Designing a minibinder against a Sphingomonas Tat signal sequence

The target, a Sphingomonas Tat (twin-arginine translocation) pathway signal sequence protein, or possibly one domain of it: MITHTTRRALIGGAGLFAVAGGIAITSQAKGATLPAVDRTAWDQAFKAMTEANRAYDAAEVWYDRADTAGTATDAMYAEYERYGEAQYETTWTLFAIPAPDRMALLWKTEYLFGDHMGANGSSPSWAAHVMEWYMADQRRLLGQEAR

The 64-residue starting binder: MKKKVSKRLKAFFRLARRAQKALLAGDFDEDLLDDLENFEFDDDDEDYVEIFKKYIDFIKEIVQ

Predicted structure:
């Protein structure tokens, strides 16, 4: 697979807000507070991940208690693993959503380059996909302003 | 399938977080770029090396 990074990708002029009668949102608005971006998909996915994290944390406590007491069963382990799979899938979904703003980009940064990259069962395949999504976000959000 | 993050990889992660914060703050400097370019990964992290070298090249591109 050969991926070409071209400066022509910077012509994603679809950065225009489709406001009634609105004209292009210019790059000269850097440093200014932009109109609220549509965060709906991100906020929904973030909530789903947060709920999955809480459920997985609770399942870990529950399973850990049984394991320590010597009463853990294979069925209990399988149930615990289902919570881990849900956490994995909601995190994957969240990363696949283009970061709507710099706060979302910062969250992805702290997650990606924290203890989660390898500690939460990440694989090279996971890392490769997440990195591509993350780099696209960074180019879009920082390239618009750093130019 | 949890995999423990190596000490070298944790060091890279700290550097990458510093780099991102500097980019957002507009104060990315040459010392930080040198640290990224000179970073040596552990042989045990071979599966991740190409991914993170690609990220380093990406940072170099956006800071020119």
């Amino acid at each position: 697979m050969i991926t070409h990074t071209t400066r022509r990708a910077l012509i994603g002029g679809a950065g225009l807000f489709a406001v009634a009668g609105g004209i292009a949102i210019t790059s000269q608005a850097k440093g200014a507070t932009l109109p609220a971006v549509d965060r709906t998909a991100w906020d929904q996915a973030f909530k789903a991940m947060t709920e999955a994290n809480r459920a997985y944390d609770a399942a870990e406590v529950w399973y850990d208690r049984a394991d320590t007491a010597g009463t853990a069963t294979d069925a209990m382990y399988a149930e615990y693993e289902r919570y881990g799979e849900a956490q994995y899938e909601t995190t994957w979904t969240l990363f696949a959503i283009p970061a709507p703003d710099r706060m979302a980009l910062l969250w992805k940064t702290e997650y990606l380059f924290g203890d989660h990259m390898g500690a939460n069962g990440s694989s090279p395949s996971w890392a490769a996909h997440v990195m591509e999504w993350y780099m696209a976000d960074q180019r879009r959000l920082l390239g618009q302003e750093a130019r | 399938m949890k995999k423990k993050v190596s000490k070298r990889l944790k060091a890279f992660f700290r550097l990458a977080r510093r780099a991102q914060k500097a980019l957002l703050a507009g104060d990315f400097d040459e010392d930080l770029l040198d640290d990224l370019e000179n970073f040596e990964f552990d042989d045990d992290d071979e599966d991740y090396v190409e991914i993170f070298k690609k990220y380093i090249d990406f940072i170099k591109e956006i800071v020119q």

The target site was largely helical, with a hydrophobic patch (F113, M131, Y134, M135), charged neighbors (E110, E132, R139) and a loop from G118 to S123. The binder met it mainly through helices 1 and 3. Below, residues numbered above 100 are the target's, and the rest are the binder's unless stated otherwise.

Nothing was measured in a lab: every structure and outcome was a computational prediction. Each round mutated the best design so far, called the parent, and was judged against it.

1. K3P/F52H changed a loop lysine that grazed G118 and A119, and a helix 3 phenylalanine resting on F113 and M131. Modeling suggested that the binder lost much of its affinity, so the parent stayed. No reliable pose emerged; a polar histidine may have suited the hydrophobic patch poorly, or proline may have distorted the binder's loop.

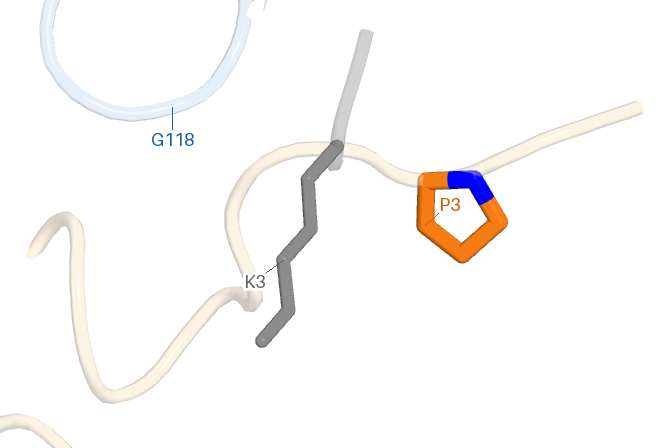
K3P laid onto the parent's pose near target G118, with the old side chain gray, the new one orange and target residues blue. These views use one predicted model apiece and draw its polar contacts as dashes; the text counts only contacts that most of the models share.

2. A16L/Y48S altered an alanine against F113 and a tyrosine that hydrogen-bonded to the S122 backbone and lay on S123, P124 and A127. With these installed, the design was predicted to be a far inferior binder and was dropped. L16 still touched F113, but S48 made no lasting contact and the pose shifted, perhaps from losing the ring or from crowding at position 16.

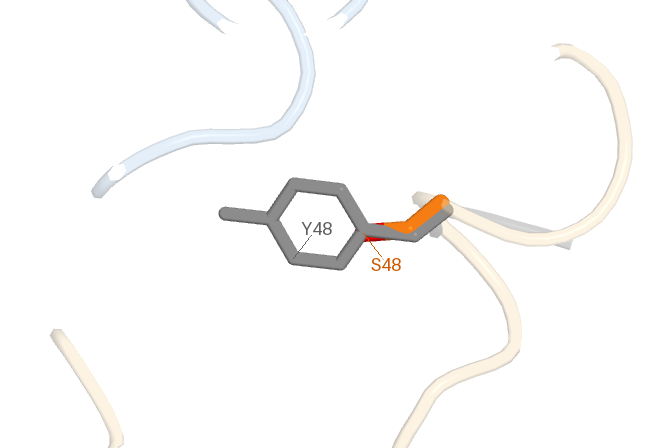
Y48S, with the parent laid onto the new pose and no target residue near enough to draw.

3. F12L/I51V/F52W/F58Q changed four hydrophobic residues: F12 grazed F113, I51 touched P124, A127, A128 and M131, F52 met F113 and M131, and F58 covered M135, Q138 and R139. The predicted effect on binding was detrimental, and the parent remained. In a shifted pose, Q58 hydrogen-bonded to R139 and the M135 backbone, but L12 and W52 disengaged and V51 kept only A128 and M131. Lost packing probably outweighed the new bonds.

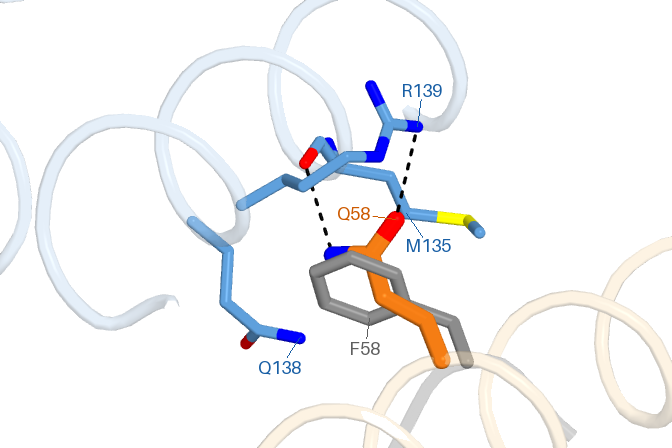
F58Q beside target M135, Q138 and R139, with the parent laid onto the new pose.

4. F13L/I51E replaced a ring against F113 and the isoleucine spanning P124 to M131. By prediction, this variant plausibly bound far worse, and it was discarded. It had no dependable pose, though placing a charge among nonpolar target residues was a likely cost.

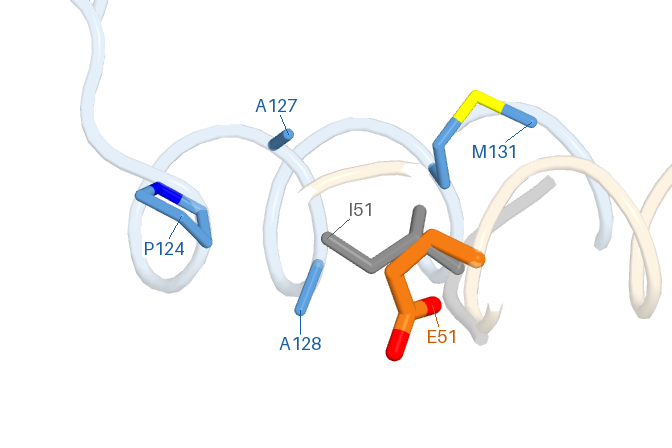
I51E with target P124, A127, A128 and M131.

5. K54Q/E61V changed the residues salt-bridged to E132 and R139, respectively; K54 also touched M135. Modeling suggested a loss of affinity, and the parent stood. Q54 still met M135, but both bridges vanished and the pose moved, suggesting that charge pairing helped position helix 3.

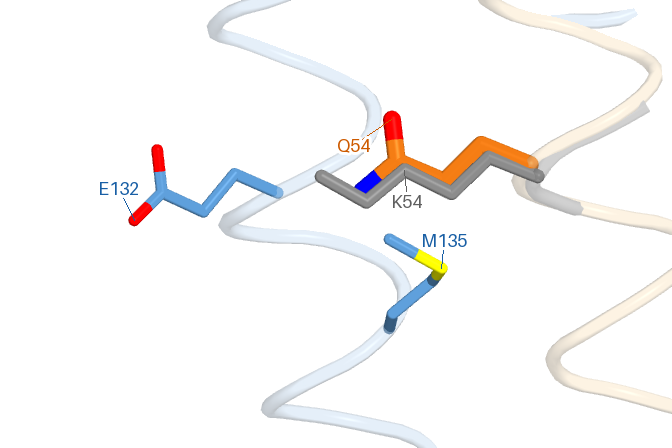
K54Q with target E132 and M135.

6. K3L/K4Q/I51S/F58Y changed two lysines with little or no target contact, along with I51 on the P124–M131 stretch and F58 on M135, Q138 and R139. The result was expected to be a much poorer binder and was set aside. L3 reached S122 and Y58 bonded to the Q138 and R139 backbones, but S51 only brushed the target and the E61–R139 bridge broke. Serine was probably too small and polar to replace isoleucine.

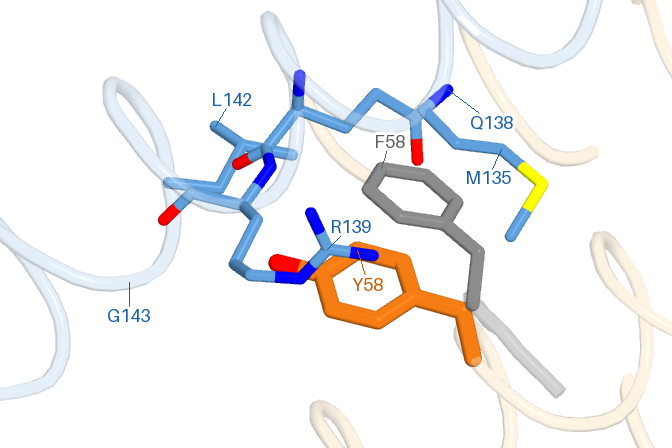
F58Y with target M135, Q138, R139, L142 and G143.

7. F13L/Q20E/Y55I altered F13 against F113, Y55 across the hydrophobic patch, and Q20, which touched T109 and hydrogen-bonded to Y134 and Q138. The computed effect on binding was strongly detrimental, leaving the parent in place. No trustworthy pose was available to explain it, but removing two rings and adding a charge nearby may have disrupted central packing.

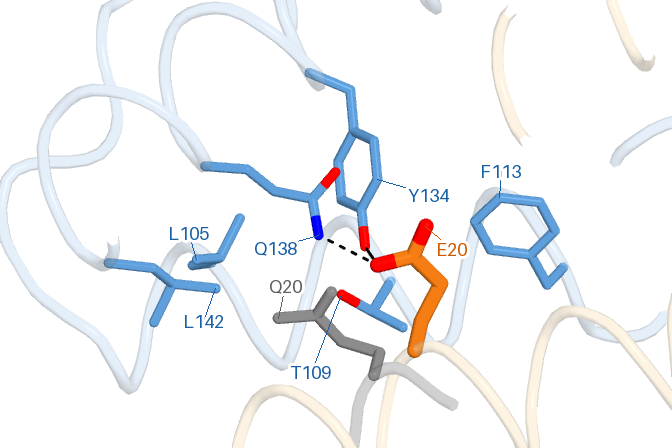
Q20E with target T109, F113, Y134 and Q138.

8. M1E/R17L changed a methionine skimming G121 and S122, and a helix 1 arginine that lay on F113 and bonded to its backbone. In the model, the variant plausibly bound better, and it became the parent. E1 made no lasting contact, while L17 settled against T109, E110 and F113. Leucine's nonpolar packing seemed the likelier cause, although neither mutation was tested alone.

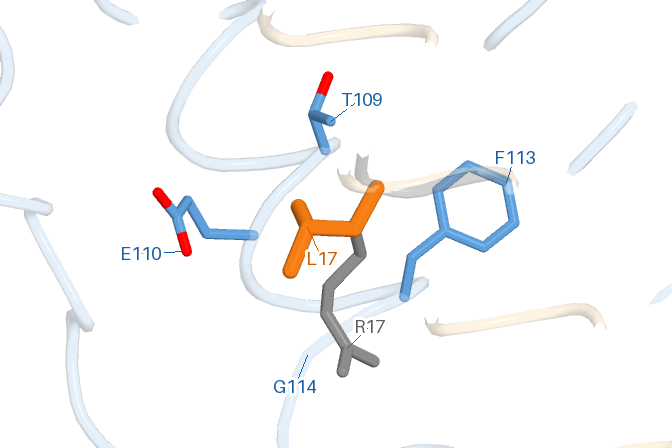
R17L beside target T109, E110, F113 and G114, with the earlier binder laid onto the new pose.

9. K2F/Y48F/I62L changed two residues lacking stable contacts in this parent, plus the tyrosine bonded to the S122 backbone. Modeling suggested that the binder gained affinity, and all three were kept. F2 met the target's L10 and N120–S122, F48 lay on S122–P124 and A127, and L62 grazed Q138, L142 and G143. K3 gained a backbone-to-backbone hydrogen bond with S122, so a fuller grip on the loop may have made the tyrosine hydroxyl dispensable.

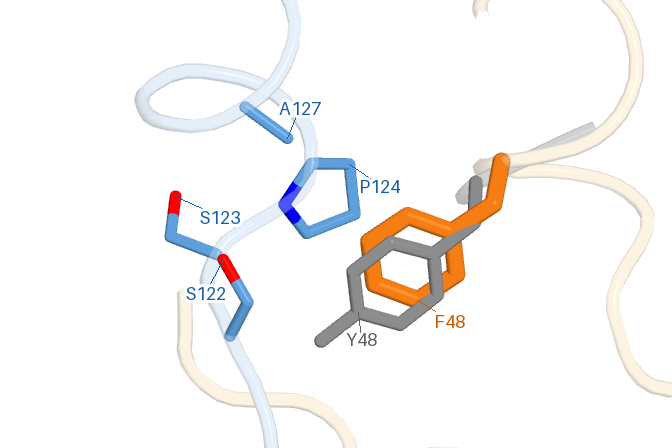
Y48F with target S122, S123, P124 and A127.

10. V5I/Q20M/D47L/F48W altered V5 on G121, Q20 bonded to Y134 and Q138, and D47 and F48, both against P124. With these installed, the design was predicted to be a far weaker binder and was dropped. I5 met G118 and L47 kept P124, but M20 lost glutamine's hydrogen bonds, W48 left P124, and the K3–S122 bond disappeared. Those missing bonds may explain the decline.

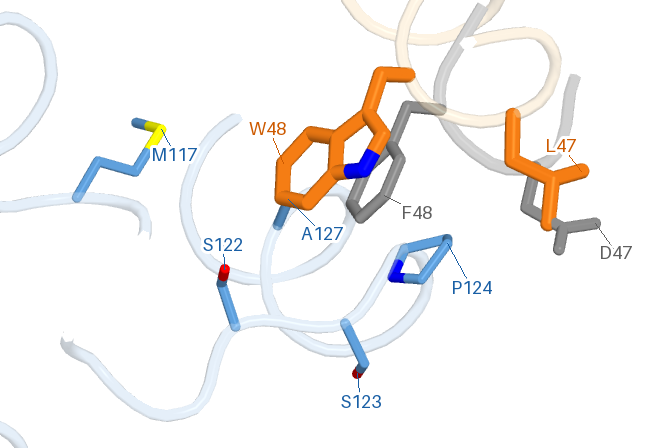
F48W/D47L with target M117, S122, S123, P124 and A127.

11. Q20S/L24E/Y55F/F58V changed that same glutamine, L24 on R102 and L106, Y55 on F113, M131 and M135, and F58 on M135, Q138 and R139. The predicted effect on binding was favorable, making this the parent. S20 preserved the bonds to Y134 and Q138, F55 added Y134, and V58 retained M135 and R139. E24 hydrogen-bonded to T109, made a backbone hydrogen bond with R102, and touched L105, L106 and L142. Helix 1 may have seated better, though no single mutation could be credited.

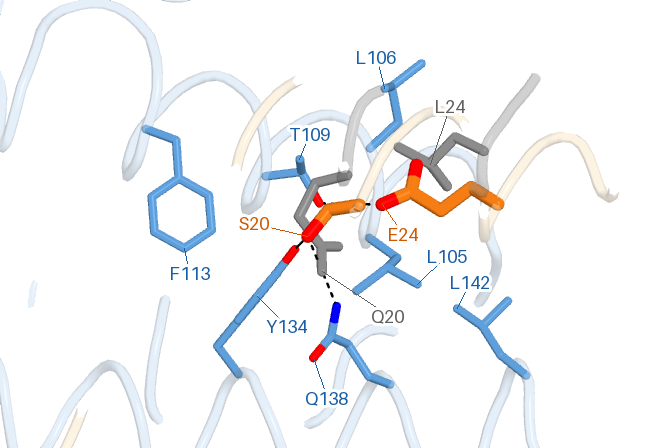
L24E/Q20S with target L105, L106, T109, Y134, Q138 and L142.

12. L17F/V58P/E61D altered L17 on T109, E110 and F113, V58 on M135 and R139, and the glutamate paired with R139. By prediction, the variant plausibly bound much worse, and the parent stayed. No reliable pose emerged; proline may have disrupted helix 3, while the shorter aspartate may have fallen short of R139.

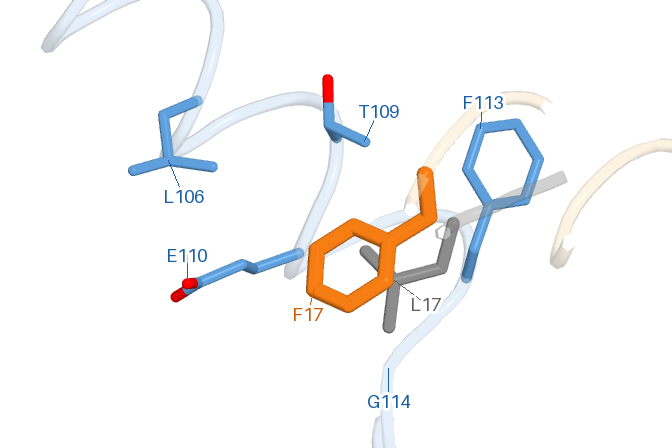
L17F with target L106, T109, E110, F113 and G114.

13. K10E/E24L/V58L changed K10 against G118, E24 bonded to T109 and R102, and V58 on M135 and R139. Modeling suggested that the binder lost affinity, so none was kept. L58 added Q138, but E10 only skimmed G118, and L24 lost glutamate's hydrogen bonds and its L142 contact. This hinted that position 24 benefited from a polar tip.

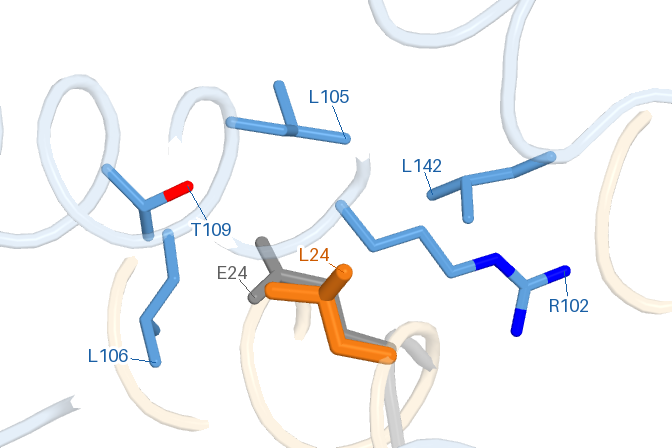
E24L beside target R102, L105, L106, T109 and L142, with the parent laid onto the new pose.

14. L23I/E61R replaced the leucine against L142 and the glutamate bridging to R139. The design was expected to be a far inferior binder and was discarded. Without a dependable pose the cause remained uncertain, but repulsion between R61 and R139 was a natural suspect.

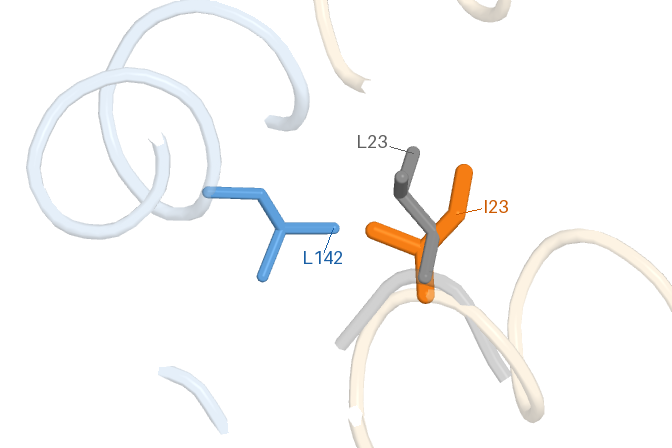
L23I with target L142.

15. L23H/F48A/I51V altered L23 on L142, F48 on S122–P124 and A127, and I51, now against A128, M131, E132 and M135. The computed effect on binding was severely detrimental, and the parent remained. The binder could not be placed reliably, perhaps because several hydrophobic contacts were weakened together.

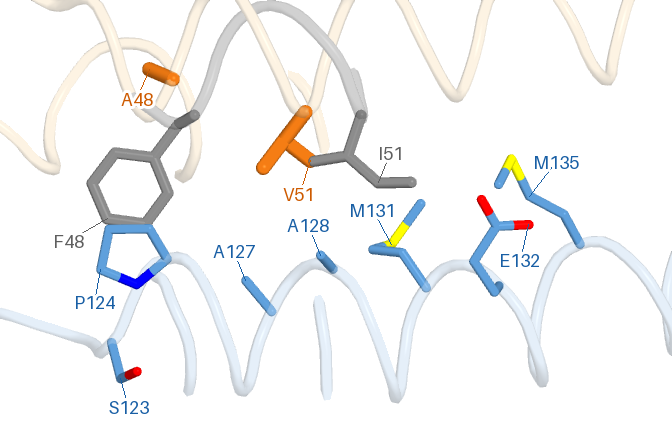
I51V/F48A laid onto the parent's pose, near target P124, A127, A128, M131 and M135.

16. S20N/F55L changed the serine bonded to Y134 and Q138 and the ring on the hydrophobic patch. In the model, the variant plausibly bound about as well, and the parent was retained. N20 kept those bonds and leaned on Y134, while L55 left Y134 but held F113, M131 and M135. Both replacements apparently preserved the essential chemistry.

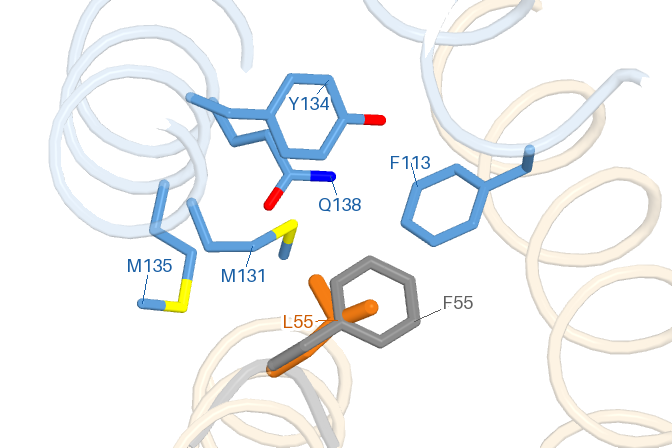
F55L with target F113, M131, Y134, M135 and Q138.

The best design came from round 11, carried M1E/K2F/R17L/Q20S/L24E/Y48F/Y55F/F58V/I62L, and was predicted to bind far better than the start, with a confidently modeled interface: EFKKVSKRLKAFFRLALRASKALEAGDFDEDLLDDLENFEFDDDDEDFVEIFKKFIDVIKELVQ

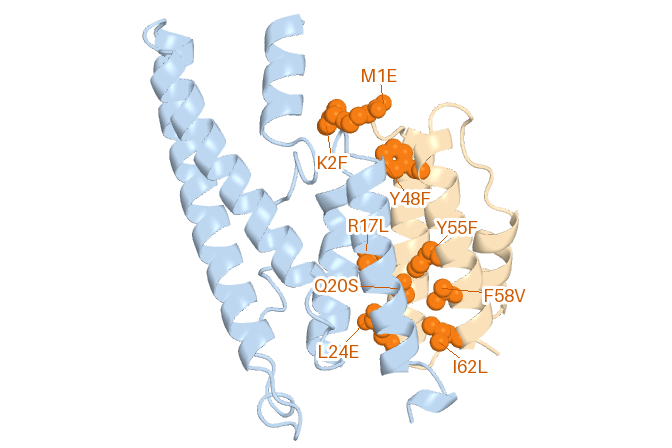
The final complex, with the target pale blue, the binder pale orange and side chains that differ from the start as orange spheres.

Because mutations always came in groups, preferences at single positions remained inferences. The predictions favored a hydrophobic center: F13, A16 and L17 around target F113, and I51, F52 and F55 around target M131, with leucine tolerated at 55. They favored phenylalanines at 2 and 48 against the target loop, and aliphatic residues at 23, 58 and 62 along the M135–L142 stretch. The preferred polar groups were a neutral hydrogen-bonding residue at 20, glutamate at 24 for target T109, and K54 and E61 opposite target E132 and R139. The predictions argued against shrinking or charging I51, putting very small or larger residues at 48, replacing F52, introducing proline into helix 3, and removing or reversing the salt-bridging charges.